A nanobody against a Chloroflexota 4Fe-4S ferredoxin

The binder covers a patch of short helices and loops on a 4Fe-4S ferredoxin from Chloroflexota, where arginines, a lysine and a glutamate lie among hydrophobic side chains. Every structure and outcome here is a model's prediction, and experiments might show otherwise.

Target: MDEVQRRLAHIHIRSSECKGCRYCVEICPKRVYEMTTVYNELGYRVPQASHEEECIVCRRCETACPDLAIYVKRMGVRFNRRNLSVVDASYQR

Starting nanobody: QVQLVESGGGLVQAGGSLRLSCAASGFLSSEASHYWYRQAPGKEREWVAAIYSLMKRIEYADSVKGRFTISRDNAKNTVYLQMNSLKPEDTAVYYCYVFDDRNYWGQGTQVTVSA

Backbone model:
């Protein structure tokens, strides 16, 4: 319940374009990103959005990324018409 | 071993000033990004100010711009937060945080601003 109600965003990282600057990790006020031990084909360590549920859609990471590798998609609320609780508002634009 | 120790908190009247310190040991402060966060009772921890070592700049949350100043004294391995024109809504526990491949949090120091 808590994770679904707090998920305001889905984060896309184009890891193949990332050059490992770590600006997204540095700038995120909610500490969404962590560096992985994975290297892309260019030889750079890439980040992941380990704490995506903490994202507040401030888009500071998009602005900071020099490779334009990050896209933050705002999530909306969607009601399930079959009377199931909608616990994940997974993609209203 | 890495330690961050905050100090300088206290009780102050609205309009007053406090200077918080974050003394670092076990790593060089000059090579790390330093942050101040705060958490008021019943609220989520929020970012206040940062010195970004990678992007080489200083930033502030909108709520504190013009009133708070983050600075670093490399000789003392210490980061400061000068807080001026304090308001009751600045009341919180203030935490020092460092990013240097690993994350380190201080224990926090209480700031209370009375009306």
């Amino acid at each position: 319940m808590d994770e679904v109600q707090r998920r305001l965003a889905h984060i896309h990282i184009r890891s193949s374009e990332c050059k490992g600057c770590r600006y997204c990790v540095e700038i995120c006020p909610k500490r969404v990103y962590e560096m992985t031990t994975v290297y892309n084909e260019l030889g750079y360590r890439v980040p992941q959005a380990s704490h995506e549920e903490e994202c507040i859609v401030c888009r500071r990471c998009e602005t900071a990324c020099p490779d334009l590798a990050i896209y933050v998609k705002r999530m909306g609320v969607r009601f399930n018409r079959r009377n199931l609780s909608v616990v994940d508002a997974s993609y209203q634009r | 071993q890495v330690q961050l120790v905050e100090s300088g908190g206290g009780l102050v009247q609205a309009g007053g000033s406090l200077r918080l310190s974050c003394a670092a040991s076990g790593f060089l402060s000059s090579e790390a990004s330093h942050y101040w966060y705060r958490q008021a009772p019943g609220k989520e921890r929020e970012w206040v100010a940062a010195i970004y070592s990678l992007m080489k700049r200083i930033e502030y949350a909108d709520s504190v711009k013009g009133r708070f100043t983050i600075s670093r004294d490399n000789a003392k391995n210490t980061v400061y937060l000068q807080m001026n024109s304090l308001k009751p809504e600045d009341t919180a526990v203030y935490y020092c945080y460092v990013f240097d491949d690993r994350n380190y949090w201080g224990q926090g120091t209480q700031v209370t601003v009375s009306a």

Numbering runs sequentially along each chain, without an antibody scheme. The target's patch includes helical Y23, V25, E26, I27 and R60, and loop residues R22, P29, K30, R31 and M35. Each candidate carries one binder mutation and is compared with the parent, the best design so far.

1. Does M55Y, in CDR2, make a better or a worse binder? Result: A far worse one, by prediction. Methionine lies against target Y23, E26 and I27, and its backbone hydrogen-bonds to E26. With tyrosine, no reliable complex emerges, perhaps because a rigid ring cannot fit there.

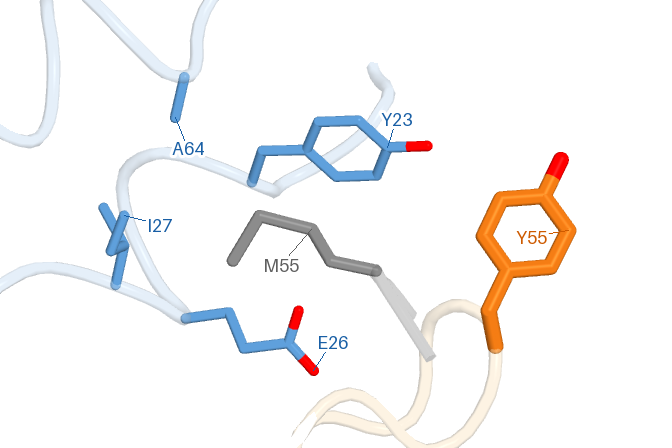
M55Y laid onto the parent's pose near target Y23, E26, I27 and A64, with the old side chain gray, the new orange and target residues blue. Dashes in these pictures mark polar contacts in a single prediction; the text counts only contacts that most of the models share.

2. Can you tell whether Y35A, in CDR1, improves affinity? Result: No, predicted affinity drops sharply. Tyrosine rests against target E26 and R31 and hydrogen-bonds to the E26 backbone. Alanine keeps no lasting contact and the binder shifts, suggesting that the tyrosine helps hold it in place.

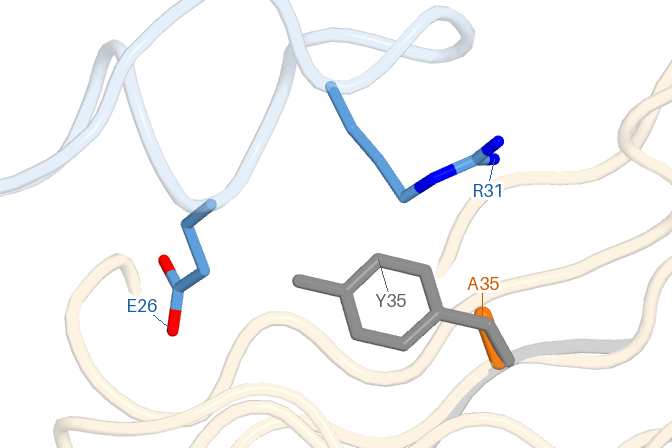
Y35A with target E26 and R31.

3. Does R57H, in CDR2, leave binding unchanged? Result: No, computed binding goes down. Arginine only grazes target I27, and histidine has no consistent contact. Binder Y35 also loses its packing against target E26, so the cost may be indirect.

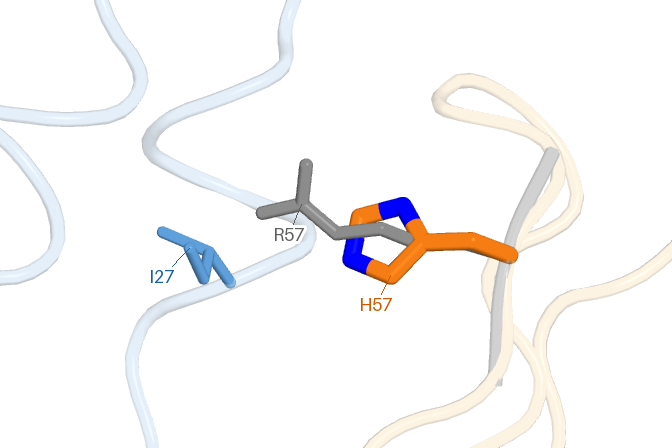
R57H with target I27.

4. Is the binder better or worse with M55I, in CDR2? Result: Neither; it is predicted to stay comparable. Isoleucine keeps the packing against target Y23 and I27 and the backbone bond to E26, though it no longer packs against E26. Binder E31 gains a salt bridge to target R22. An aliphatic side chain seems to suffice, but the parent keeps methionine.

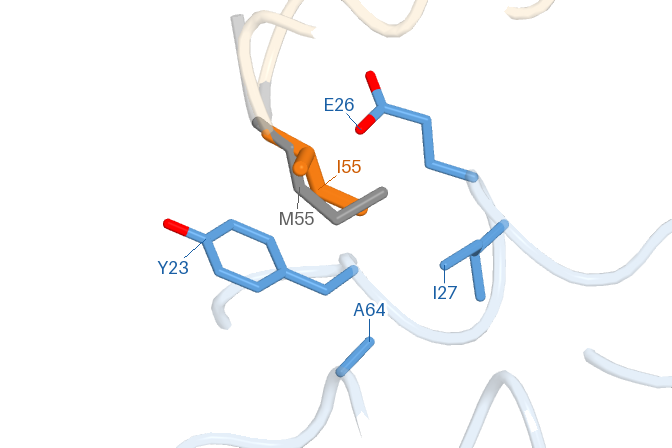
M55I with target Y23, E26, I27 and A64.

5. Would you expect L54D, in CDR2, to improve affinity? Result: No, modelled affinity falls steeply. Leucine nestles against target R22, Y23 and E26, with a backbone hydrogen bond to E26. Aspartate yields no dependable pose, plausibly because it removes nonpolar surface and brings negative charge near that glutamate.

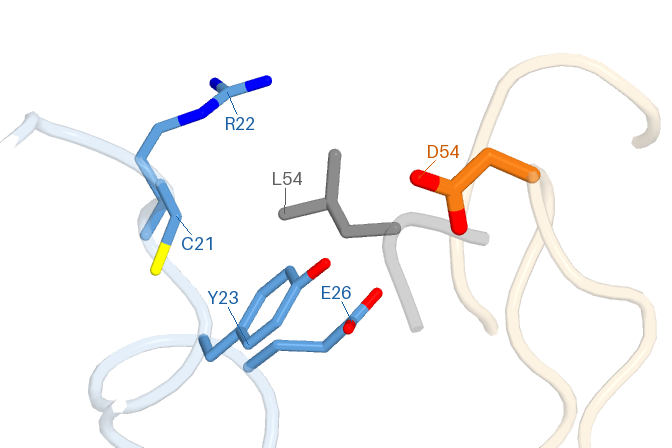
L54D laid onto the parent's pose, with target C21, R22, Y23 and E26.

6. Does binding stay the same with Y52V, in CDR2? Result: No, predicted binding goes far down. The tyrosine ring covers target E26 and I27, while the valine candidate cannot be placed with confidence. Valine is hydrophobic, but probably too short to replace the ring.

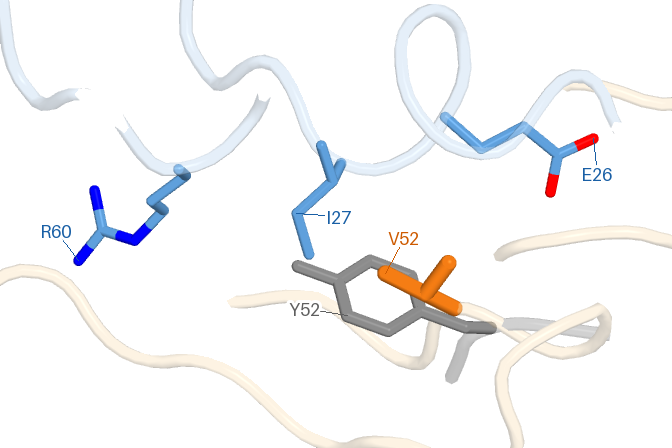
Y52V with target E26, I27 and R60.

7. What about F99V, in CDR3: a better binder or a worse one? Result: A worse one, in the model. Phenylalanine presses against target V25, which valine hardly reaches. Binder S53 gains a hydrogen bond to target E26, but binder Y35 stops packing there. The lost packing may outweigh the new bond.

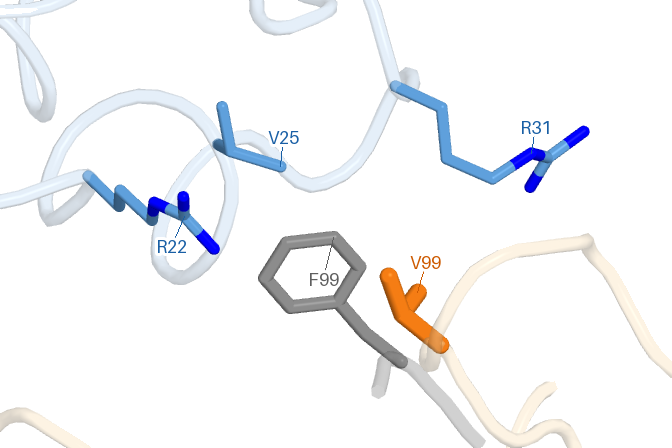
F99V with target R22, V25 and R31.

8. Does F99N, at the same position, improve affinity? Result: No, predicted affinity is about steady, and the parent stays. Asparagine also only brushes target V25, so weakening that contact cannot alone explain valine's result. Binder W105 now leans on target R31, which may compensate.

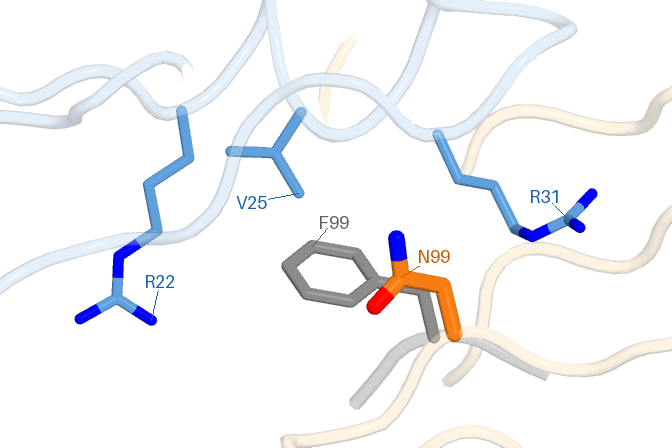
F99N with target R22, V25 and R31.

9. And does F99L leave binding unchanged? Result: Yes, computed binding is essentially unchanged. Leucine preserves the packing against target V25 and adds E26. It appears an adequate nonpolar substitute, but the parent retains phenylalanine.

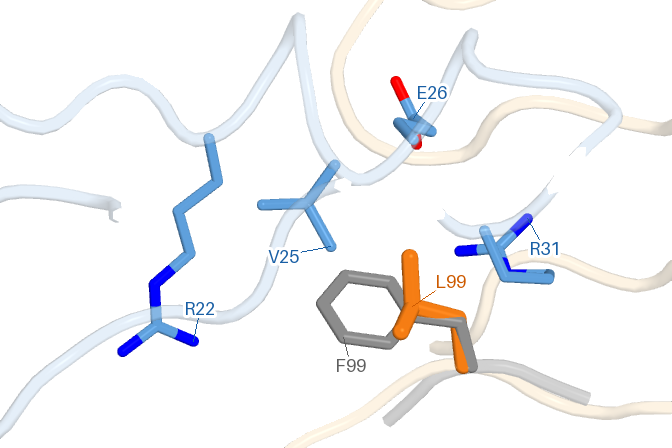
F99L with target R22, V25, E26 and R31.

10. Does L54N, in CDR2, give a better or a worse binder? Result: A much worse one, by prediction. Leucine's contacts with target R22, Y23 and E26 give way to an uncertain pose. Asparagine is neutral yet fares like aspartate, which points to lost hydrophobic packing more than to charge.

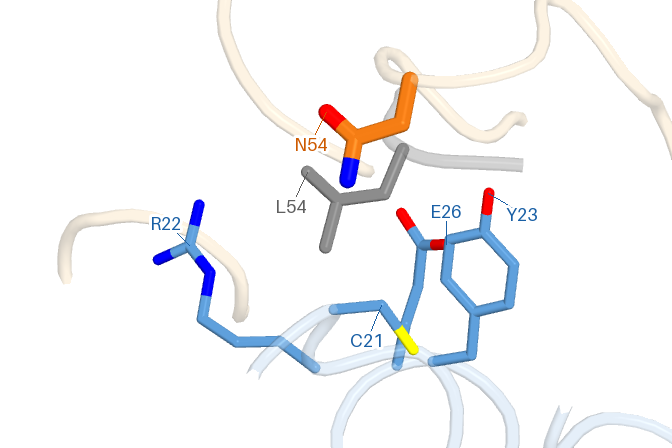
L54N laid onto the parent's pose, with target C21, R22, Y23 and E26.

11. Will Y97H, in CDR3, improve affinity? Result: No, modelled affinity drops. Tyrosine both hydrogen-bonds to target R31 and lies against it. Histidine keeps only the bond, and although binder F99 picks up contact with R31, the smaller ring's lost packing seems to matter.

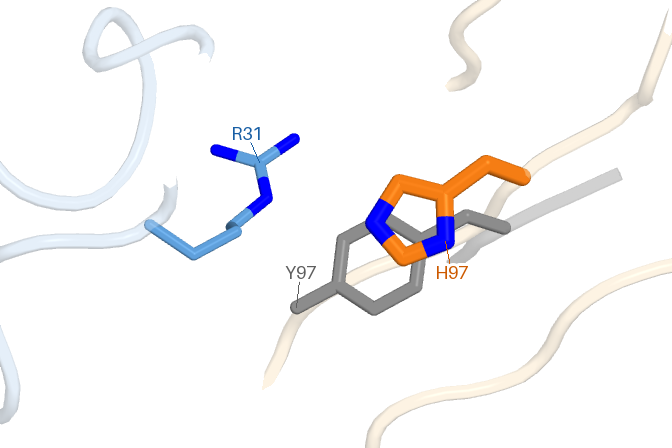
Y97H with target R31.

12. Is binding unchanged by L54F, in CDR2? Result: No, predicted binding goes up, and this candidate becomes the parent. Phenylalanine keeps leucine's contacts with target R22, Y23 and E26, including the backbone bond. Binder F99 now also reaches target R22, E26 and M35, while binder W47 loses packing against target R60, and binder M55 against E26. The broader nonpolar face may seat the neighbouring loops better.

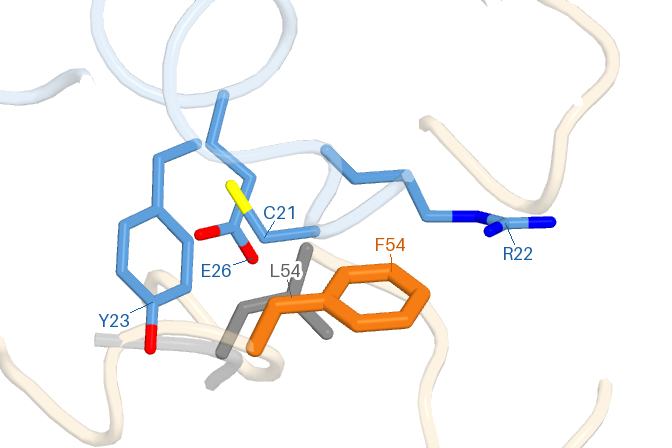
L54F with target C21, R22, Y23 and E26.

13. Is the binder better or worse for Y97W, in CDR3? Result: Far worse, the model predicts. In this parent, tyrosine packs against target R31; tryptophan scarcely meets it, and binder F99 loses target M35. The double ring is presumably the wrong shape for this spot.

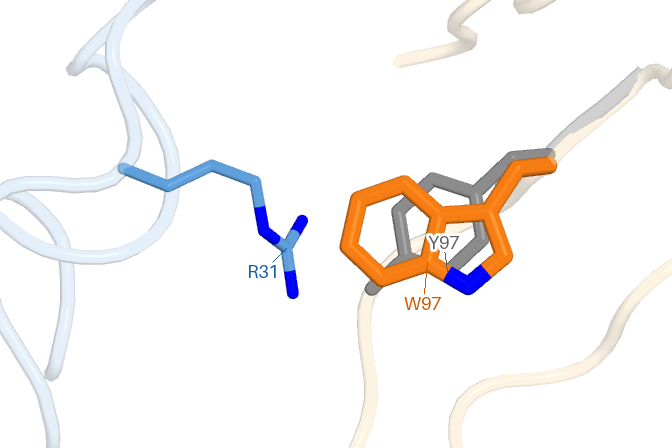
Y97W with target R31, the old binder laid onto the new pose.

14. Can you say whether Y97R improves affinity? Result: No, predicted affinity drops heavily. Arginine still lies against target R31, but puts two positive charges close together, and repulsion is a likely cause. Binder Y35 and Y37 also lose packing against R31, and binder S33 against target E26.

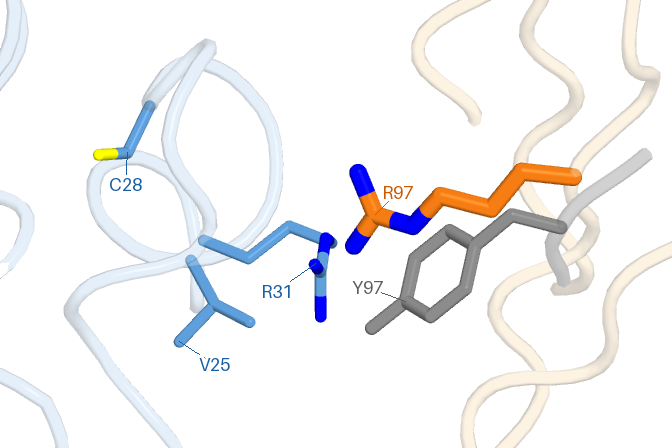
Y97R with target V25, C28 and R31.

15. Does Y52K, in CDR2, leave binding as it is? Result: No, computed binding goes a long way down. Tyrosine covers target E26 and I27, and in this parent hydrogen-bonds to target R60. Lysine gives no trustworthy pose. Although it could pair with E26, it would sit near positive R60 and, like valine, lacks the ring.

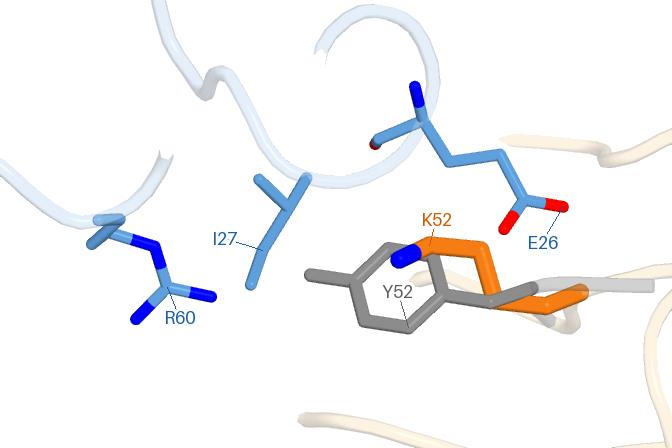
Y52K laid onto the parent's pose, with target E26, I27 and R60.

16. Does F99W, in CDR3, make a better or a worse binder? Result: A better one, by prediction, and it becomes the parent. Tryptophan meets the same target R22, V25, E26 and M35, probably covering them more fully. Binder Y97 regains its hydrogen bond to target R31, while binder Y35 loses packing there and binder D101 loses its salt bridge to target R22.

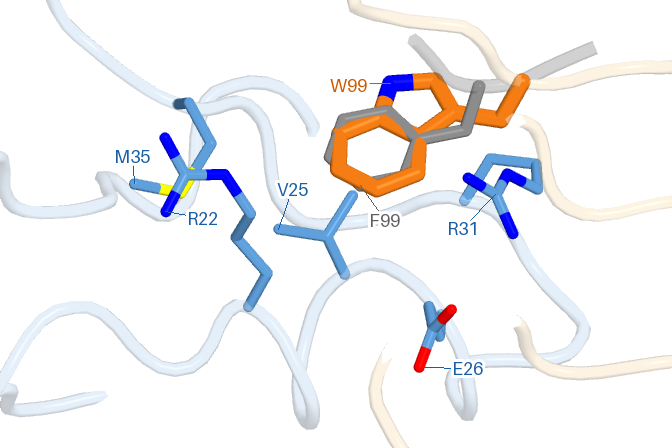
F99W with target R22, V25, E26, R31 and M35.

17. Would W99Q, at the same position, improve affinity? Result: No, modelled affinity falls sharply. Of tryptophan's partners, glutamine keeps only target V25, and binder Y35 and Y97 both lose hydrogen bonds to target R31. Polar asparagine was tolerated in an earlier parent, where phenylalanine covered only V25; here there seems to be much more to lose.

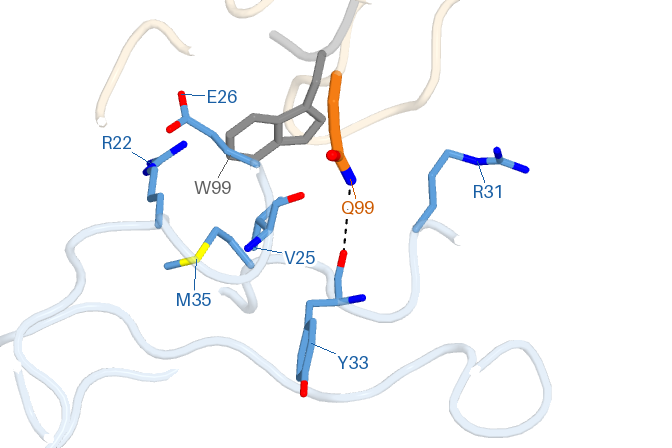
W99Q with target R22, V25, E26, R31, Y33 and M35.

The best design carries L54F and F99W. It is predicted to bind far better than the starting nanobody, with a confidently modelled interface.

Final nanobody: QVQLVESGGGLVQAGGSLRLSCAASGFLSSEASHYWYRQAPGKEREWVAAIYSFMKRIEYADSVKGRFTISRDNAKNTVYLQMNSLKPEDTAVYYCYVWDDRNYWGQGTQVTVSA

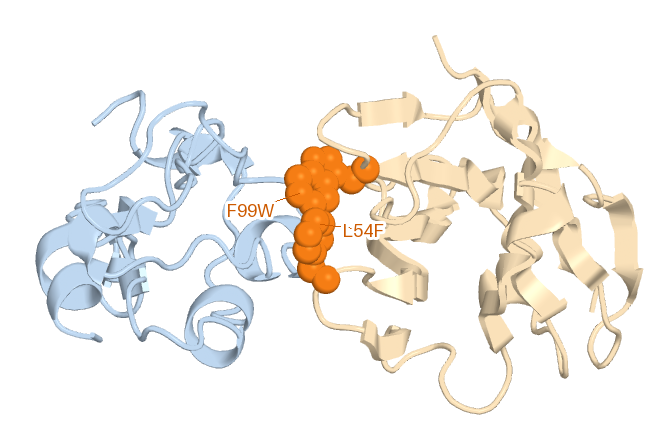
The final complex, target pale blue and binder pale orange, with the side chains that differ from the start as orange spheres.

So what does this target want? The predictions favor a binder that surrounds target E26, with hydrogen bonds from S33, Y35 and the backbone of positions 53 to 55, and aromatic rings close by. They favor phenylalanine at binder position 54, against target R22 and Y23, and tryptophan at 99, across target R22, V25, E26 and M35. Tyrosine does best among the residues tried at binder positions 35, 52 and 97, where it both packs and hydrogen-bonds. Position 55 takes methionine or isoleucine. Binder E44, E59 and D101 form salt bridges with target K30, R60 and R45, though no candidate tests them.

The predictions disfavor small polar residues at binder position 54, tyrosine at 55, histidine at 57, valine or glutamine at 99, and positive charge at 52 or 97, near the target's arginines. Size must suit the site: the tryptophan that helps at 99 is predicted to cost dearly at 97.